User: The target is V-type ATP synthase subunit F from a Candidatus Woesearchaeota archaeon.

Target sequence: MELAVIGREDFCLGFSLAGVRNVFETESPADSLGKVFENAGVGVVVFDESLAEKLDEFEKAKIEASVMPVFVMLSLKEERDDLKRMIKKTLGIEL

Starting nanobody, numbered sequentially: QVQLQESGGGLVQAGGSLRLSCAASGSTVSDYIVTWYRQAPGKQREWVATMNTQGFLFYASSVEGRFTLSRDNAKNTVYLQMNSLKPEDTAVYYCNLKDPSSEYWGQGTQVTVSS

Here is the predicted structure of the unmutated complex.
Amino acid sequence: MELAVIGREDFCLGFSLAGVRNVFETESPADSLGKVFENAGVGVVVFDESLAEKLDEFEKAKIEASVMPVFVMLSLKEERDDLKRMIKKTLGIEL
Amino acid sequence: QVQLQESGGGLVQAGGSLRLSCAASGSTVSDYIVTWYRQAPGKQREWVATMNTQGFLFYASSVEGRFTLSRDNAKNTVYLQMNSLKPEDTAVYYCNLKDPSSEYWGQGTQVTVSS
Repeated sequence: MELAVIGREDFCLGFSLAGVRNVFETESPADSLGKVFENAGVGVVVFDESLAEKLDEFEKAKIEASVMPVFVMLSLKEERDDLKRMIKKTLGIEL
Repeated sequence: QVQLQESGGGLVQAGGSLRLSCAASGSTVSDYIVTWYRQAPGKQREWVATMNTQGFLFYASSVEGRFTLSRDNAKNTVYLQMNSLKPEDTAVYYCNLKDPSSEYWGQGTQVTVSS
């Protein structure tokens, strides 16, 4: 089973430079979702969470319910926000 | 055994054009992520442009609009068309092929842009 990536330019560049083959750069994920669902060889889809707002409720439900492929939502912004949350929790400092 | 041969470098006047070639043997170039890097003397290697296996193209901001990647599958070759060249584009240009388990480098081709 293969890994696929759907994301915006900066998200996708990193995966491409790391050697991942099935990387789909887009600002409008609907067509890329069709491609990954039609590809029986794809078992995991890494999805750029910054594109989640571009999905309708049907697409969101389909992604959430999917077990083949399974979707992993990632955000580079959340990595930074997770750090801010940890500092706030640990030190009691409002950022 | 995968081997890469860069060519097409040379001396060109500012504003001119060159087309670099990266010819692969021992593999099918369309199966790899193809990246061009460049390195000027005394500087770190700089990313220039990438073509992924799905055909999406990525460019460094310093070259976007001036450089264009393309591929000729019949010749098993990737090209970097470099237009509107500037003296700051002077460097050795390296072709890199990468997949999840493997990475290959060419020996480089010199590009020198005079003002």

Every structure and outcome discussed here is a computational prediction, not a measurement.

What does Q54M+K98S do?

Reply: Q54 in CDR2 hydrogen-bonds to the backbone of target R21 and touches F24. K98 in CDR3 bonds to the backbone of target L17 and touches A18 and G19. The mutant ranks far worse, with no reliable placement. Losing those hydrogen bonds may be responsible.

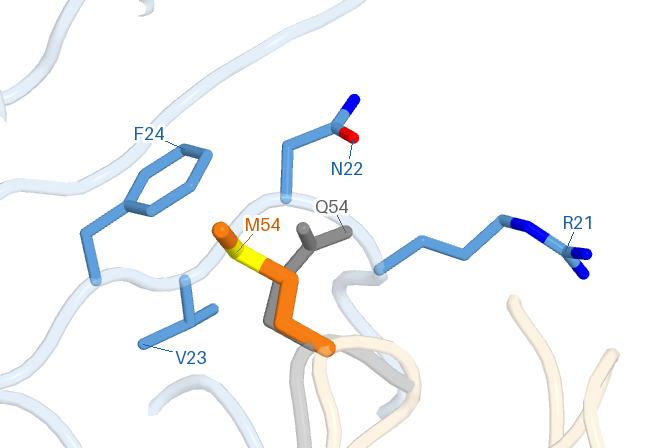
Q54M overlaid on the earlier pose near target R21 and F24, with the old side chain gray, the new orange and the target blue. Here and below, any dashes link polar atoms that lie close in one sampled model; some don't hold up in repeat predictions, and the text doesn't count them.

User: What about T35P+T53R?

Reply: T35 in CDR1 grazes target L17, while T53 in CDR2 bonds to the target's R21 backbone. This mutant is expected to be a far weaker binder, and its position is uncertain. Proline could distort the nanobody's strand, and arginine could repel R21.

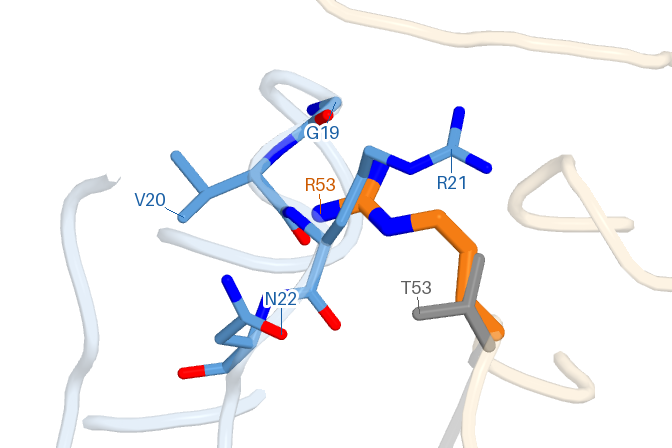
T53R overlaid on the earlier pose near target R21 and N22.

User: And T50I+K98R+P100V?

Reply: T50 in CDR2 brushes target L13 and L17, K98 meets L17 through G19, and P100 in CDR3 rests against target R21. The result is far inferior by the score. No dependable complex emerges, so the cause is unclear.

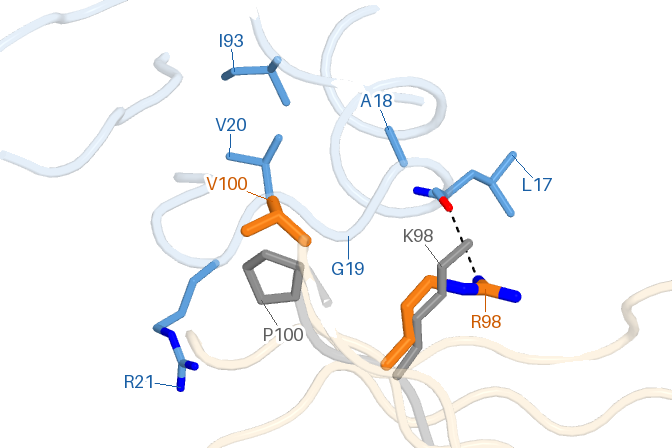
K98R and P100V near target L17, G19 and R21.

User: How does V29I+I33V+V34M fare?

Reply: Of these CDR1 residues, only I33 steadily touches the target, at S16 and G19. The mutant ranks better and becomes the running best. V33 keeps both contacts, and the other two positions still have none. Binder D99 now forms a salt bridge with target R21, while K98 loses its hydrogen bond and P100 leaves R21. The loops may settle differently, but no single change can be credited.

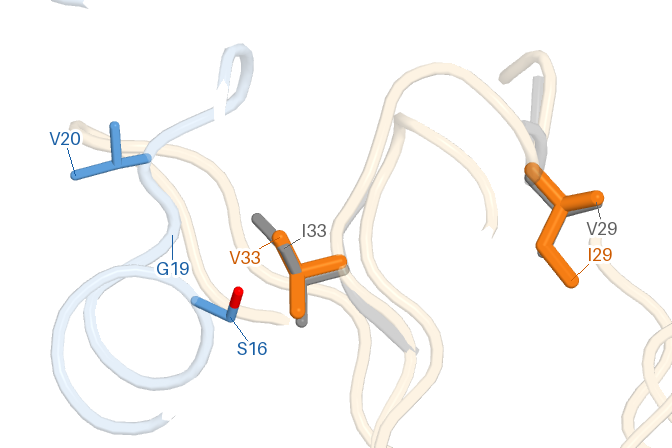
I33V and V29I, with target S16 and G19.

User: From there, what about V33I+T53I+D99S?

Reply: V33 touches target S16 and G19, while T53 and D99 engage target R21 by hydrogen bond and salt bridge. Predicted binding is far weaker, without a trustworthy pose. Removing two of R21's polar partners together may contribute.

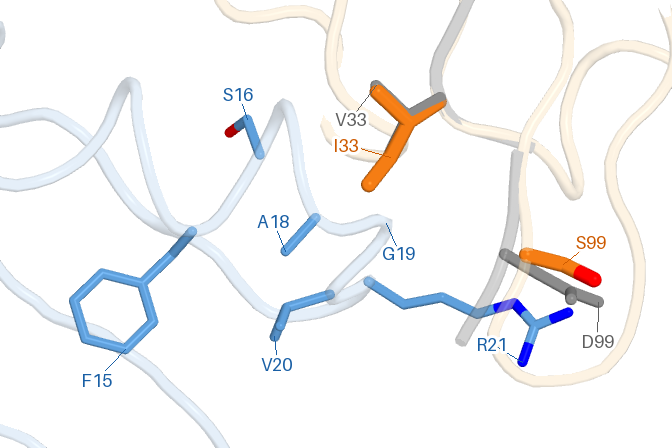
V33I and D99S overlaid on the earlier pose near target S16 and R21.

User: What happens with Q54F+K98N?

Reply: Q54 bonds to the target's R21 backbone and touches F24, and K98 lies against target A18 and G19. The mutant ranks far worse and cannot be placed confidently. Phenylalanine cannot make that bond, and asparagine lacks lysine's reach, so either could matter.

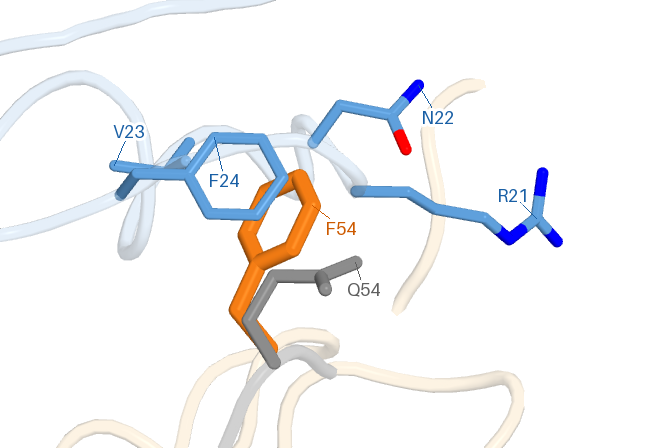
Q54F overlaid on the earlier pose near target R21 and F24.

User: And V33T+F58K+P100H?

Reply: V33 meets target S16 and G19, P100 touches G19, and F58 in CDR2 covers target E9, C12, L13 and E25. By the score this is far inferior, and its docking is unresolved. Losing the ring's broad contact with the target's helix is a plausible cause.

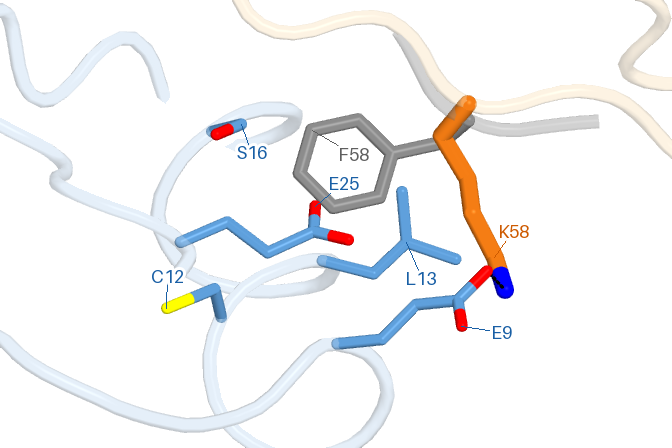
F58K near target E9, C12, L13 and E25.

User: What does N52D+F58I give?

Reply: N52 in CDR2 hydrogen-bonds to target S16 and the V23 backbone, and F58 covers the patch around target L13. A far weaker binder is expected, with no settled pose. Aspartate lacks the amide's hydrogen donor, and isoleucine may cover less of the patch.

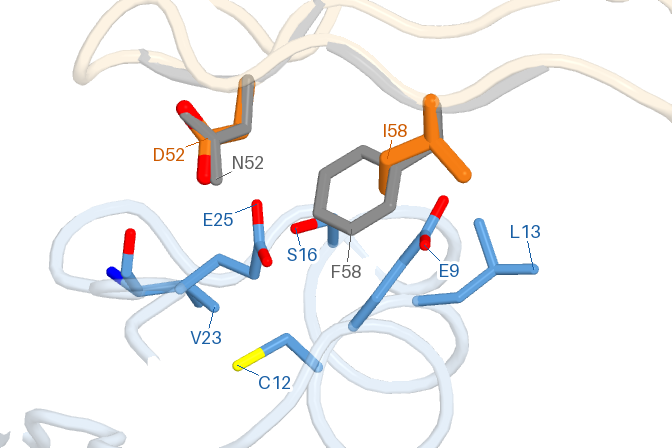
N52D and F58I overlaid on the earlier pose near target L13, S16 and V23.

User: How about V33I+D99T?

Reply: V33 sits against target S16 and G19, and D99 pairs with target R21. This ranks far worse and has no credible placement. Extra bulk at 33 or the missing charge could contribute, although the starting design accommodates I33.

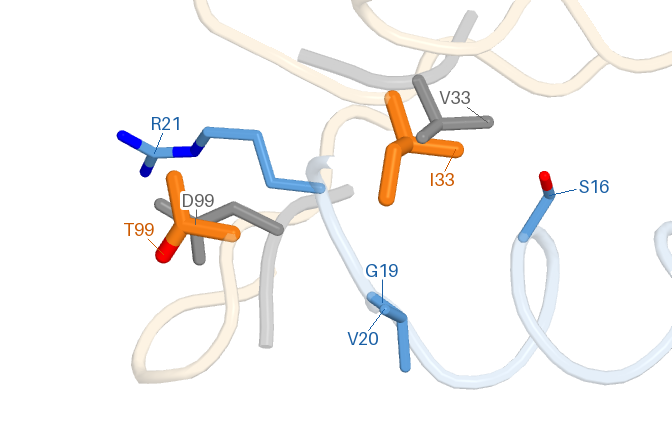
V33I and D99T near target S16, G19 and R21.

User: And F56L+D99E?

Reply: F56 in CDR2 lies against target F24 and E25, and D99 pairs with target R21. The mutant is far inferior by the score, its pose undetermined. Both changes preserve the general chemistry, so shape or length may be the issue.

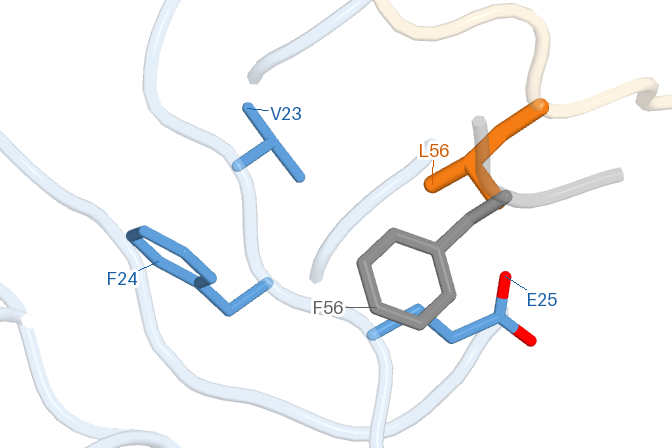
F56L near target F24 and E25.

User: What about K98Y+P100S?

Reply: K98 touches target A18 and G19, and P100 also touches G19. Binding is predicted to be far weaker, with no reliable arrangement. Tyrosine may fit poorly here, or replacing proline may loosen CDR3.

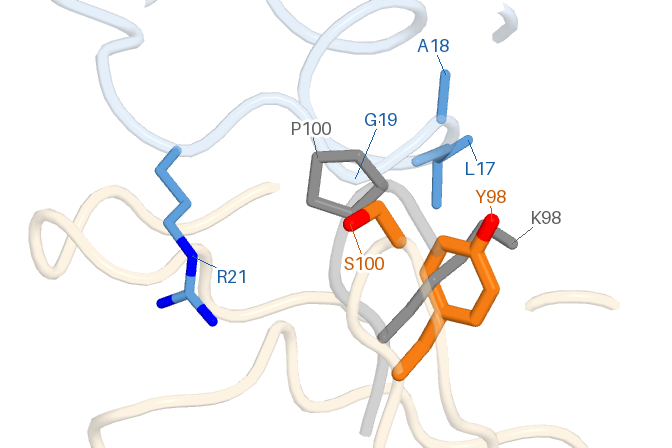
K98Y and P100S near target A18 and G19.

User: How does N52S+T53I+D99S do?

Reply: N52 links target S16 and V23, while T53 and D99 hold target R21. The mutant ranks far worse, with no convincing complex. Serine may be too short to replace N52, and R21 loses two polar partners.

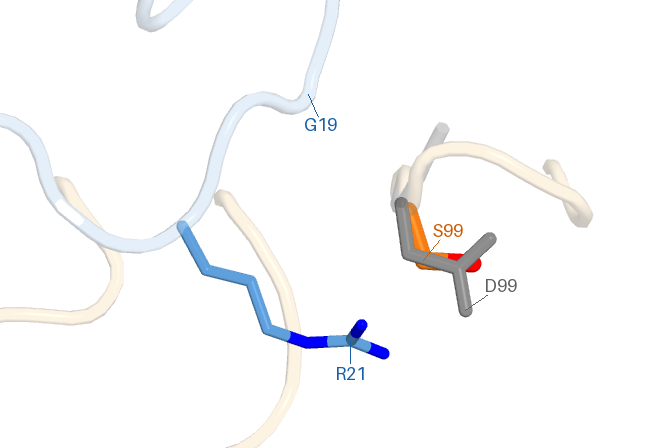
D99S overlaid on the earlier pose near target G19 and R21.

User: And Q54T+F58R?

Reply: Q54 engages target R21 and F24, and F58 covers target E9, C12, L13 and E25. The pair is far inferior by the score. T54 touches target N22 and F24 and bonds to the V23 backbone instead of R21's. R58 keeps L13 and E25 and gains a salt bridge and backbone bond with E9, but loses C12. Binder E64 also no longer sits close to the like-charged E9. These electrostatic gains apparently cannot replace the ring's fit, the original Q54 bond, or both.

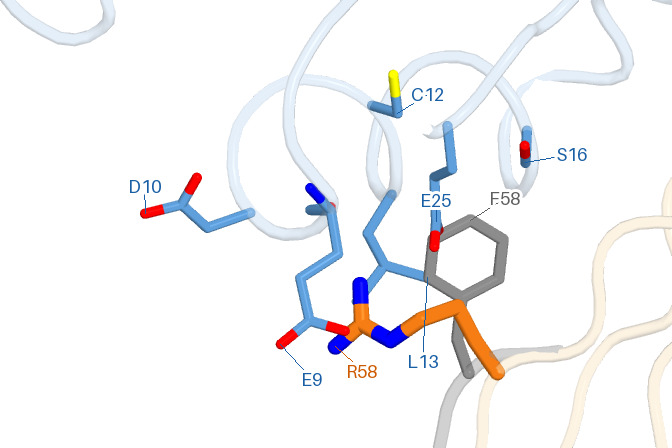
F58R near target E9, C12, L13 and E25.

User: What does F56N+D99L do?

Reply: F56 contacts target F24 and E25, and D99 pairs with target R21. This is expected to be a weaker binder. N56 bonds to the E25 backbone but loses F24, and L99 only skims target A18, G19 and R21. Binder W47 gains target L17, while V33 loses S16 and D31 loses its bond to R21. The missing aromatic contact may be part of the cost.

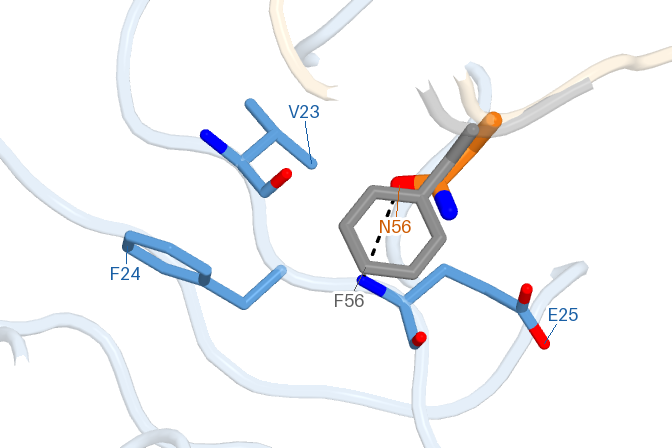
F56N near target F24 and E25.

User: How about V33T+T53I?

Reply: V33 touches target S16 and G19, and T53 touches target R21 and bonds to its backbone. The mutant ranks better and is the new running best. T33 adds a hydrogen bond to the S16 backbone, while I53 rests against R21 without one. Binder T50 gains target L17, and N52 and F58 close in on S16. Meanwhile D31 and D99 loosen from R21, and K98 leaves G19. A closer fit around S16 probably outweighs those losses. Both changes also occur in poorly ranked mutants, so their companions matter.

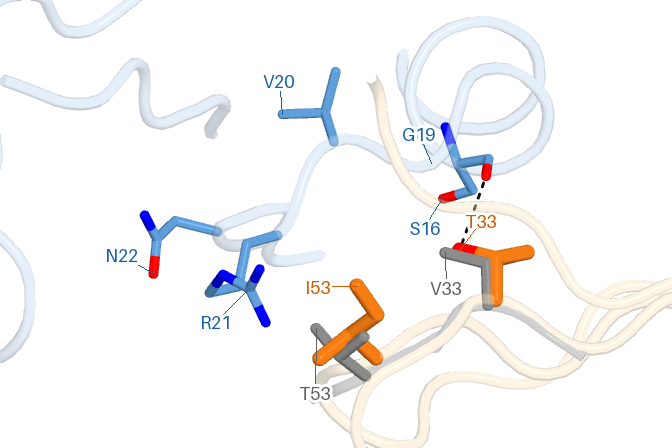
V33T and T53I near target S16 and R21.

User: What about M34V+D99I?

Reply: M34 has no steady target contact, and D99 now only grazes target A18 and G19. This mutant is superior by the score and becomes the running best. V34 restores the starting residue, still without contact, and I99 grazes the same pair. The contacts do not explain the gain.

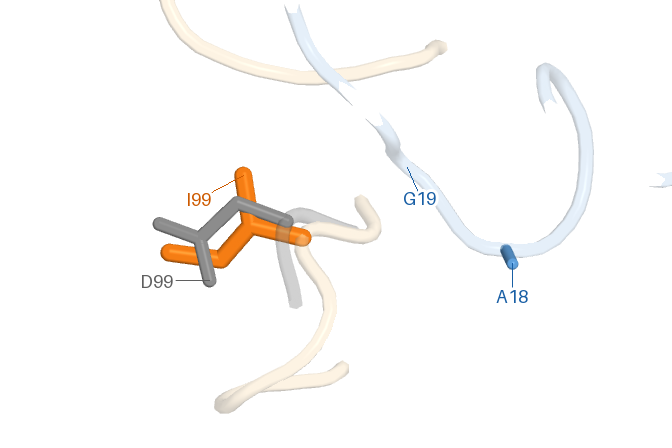
D99I near target A18 and G19.

User: And D31N+I53L?

Reply: D31 in CDR1 lightly touches target R21, and I53 lies against it. The mutant ranks worse, so both changes are dropped. N31 has no steady contact, while L53 reaches target G19 as well as R21. Losing a negative charge near R21, or altering the branching at 53, may explain the decline.

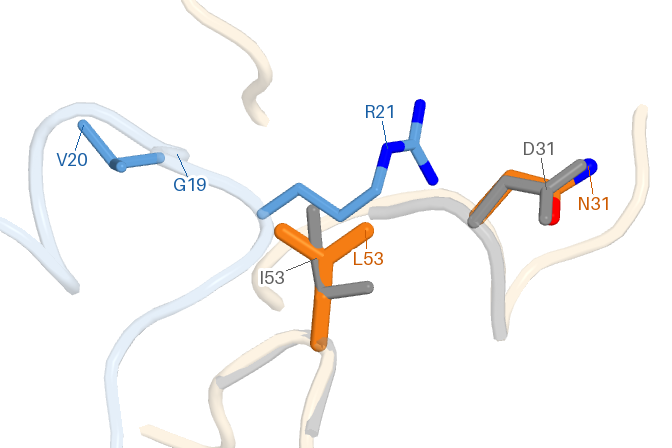
D31N and I53L near target G19 and R21.

User: Which design is best overall, and what does this target want?

Reply: The best carries V29I+I33T+T53I+D99I relative to the start. It ranks far better than the start, with a confidently predicted interface.

Its sequence: QVQLQESGGGLVQAGGSLRLSCAASGSTISDYTVTWYRQAPGKQREWVATMNIQGFLFYASSVEGRFTLSRDNAKNTVYLQMNSLKPEDTAVYYCNLKIPSSEYWGQGTQVTVSS

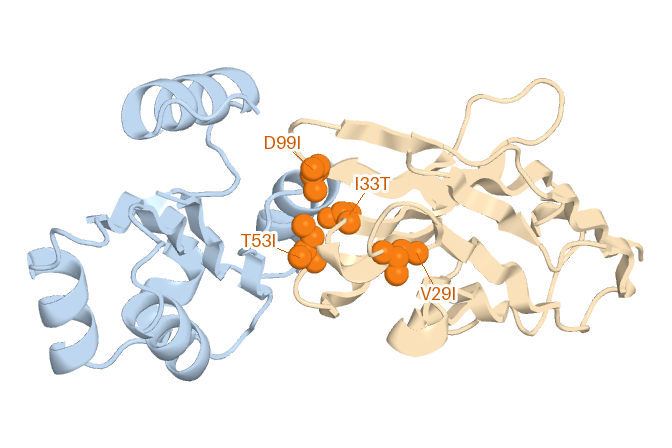
The whole final complex, with the target pale blue, the binder pale orange and changed side chains as orange spheres.

The predictions favor an interface carried largely by CDR2. That means aromatic rings at F56, against target V23 through E25, and at F58, over the helix from E9 to S16. It also means hydrogen-bonding amides at N52, for target S16 and V23, and at Q54, for the R21 backbone. The favored design pairs a small hydroxyl-bearing T33 at target S16 with a hydrophobic I53 against R21. Binder W47 and T50 cover target L13 and L17, while K98 and P100 meet A18 and G19.

The predictions discourage replacing binder N52, Q54, F56, F58, K98 or P100, although every such change comes with others, so individual blame is uncertain. They also give no support for trading rings for polar contacts, and the best design does without a salt bridge from position 99 to target R21.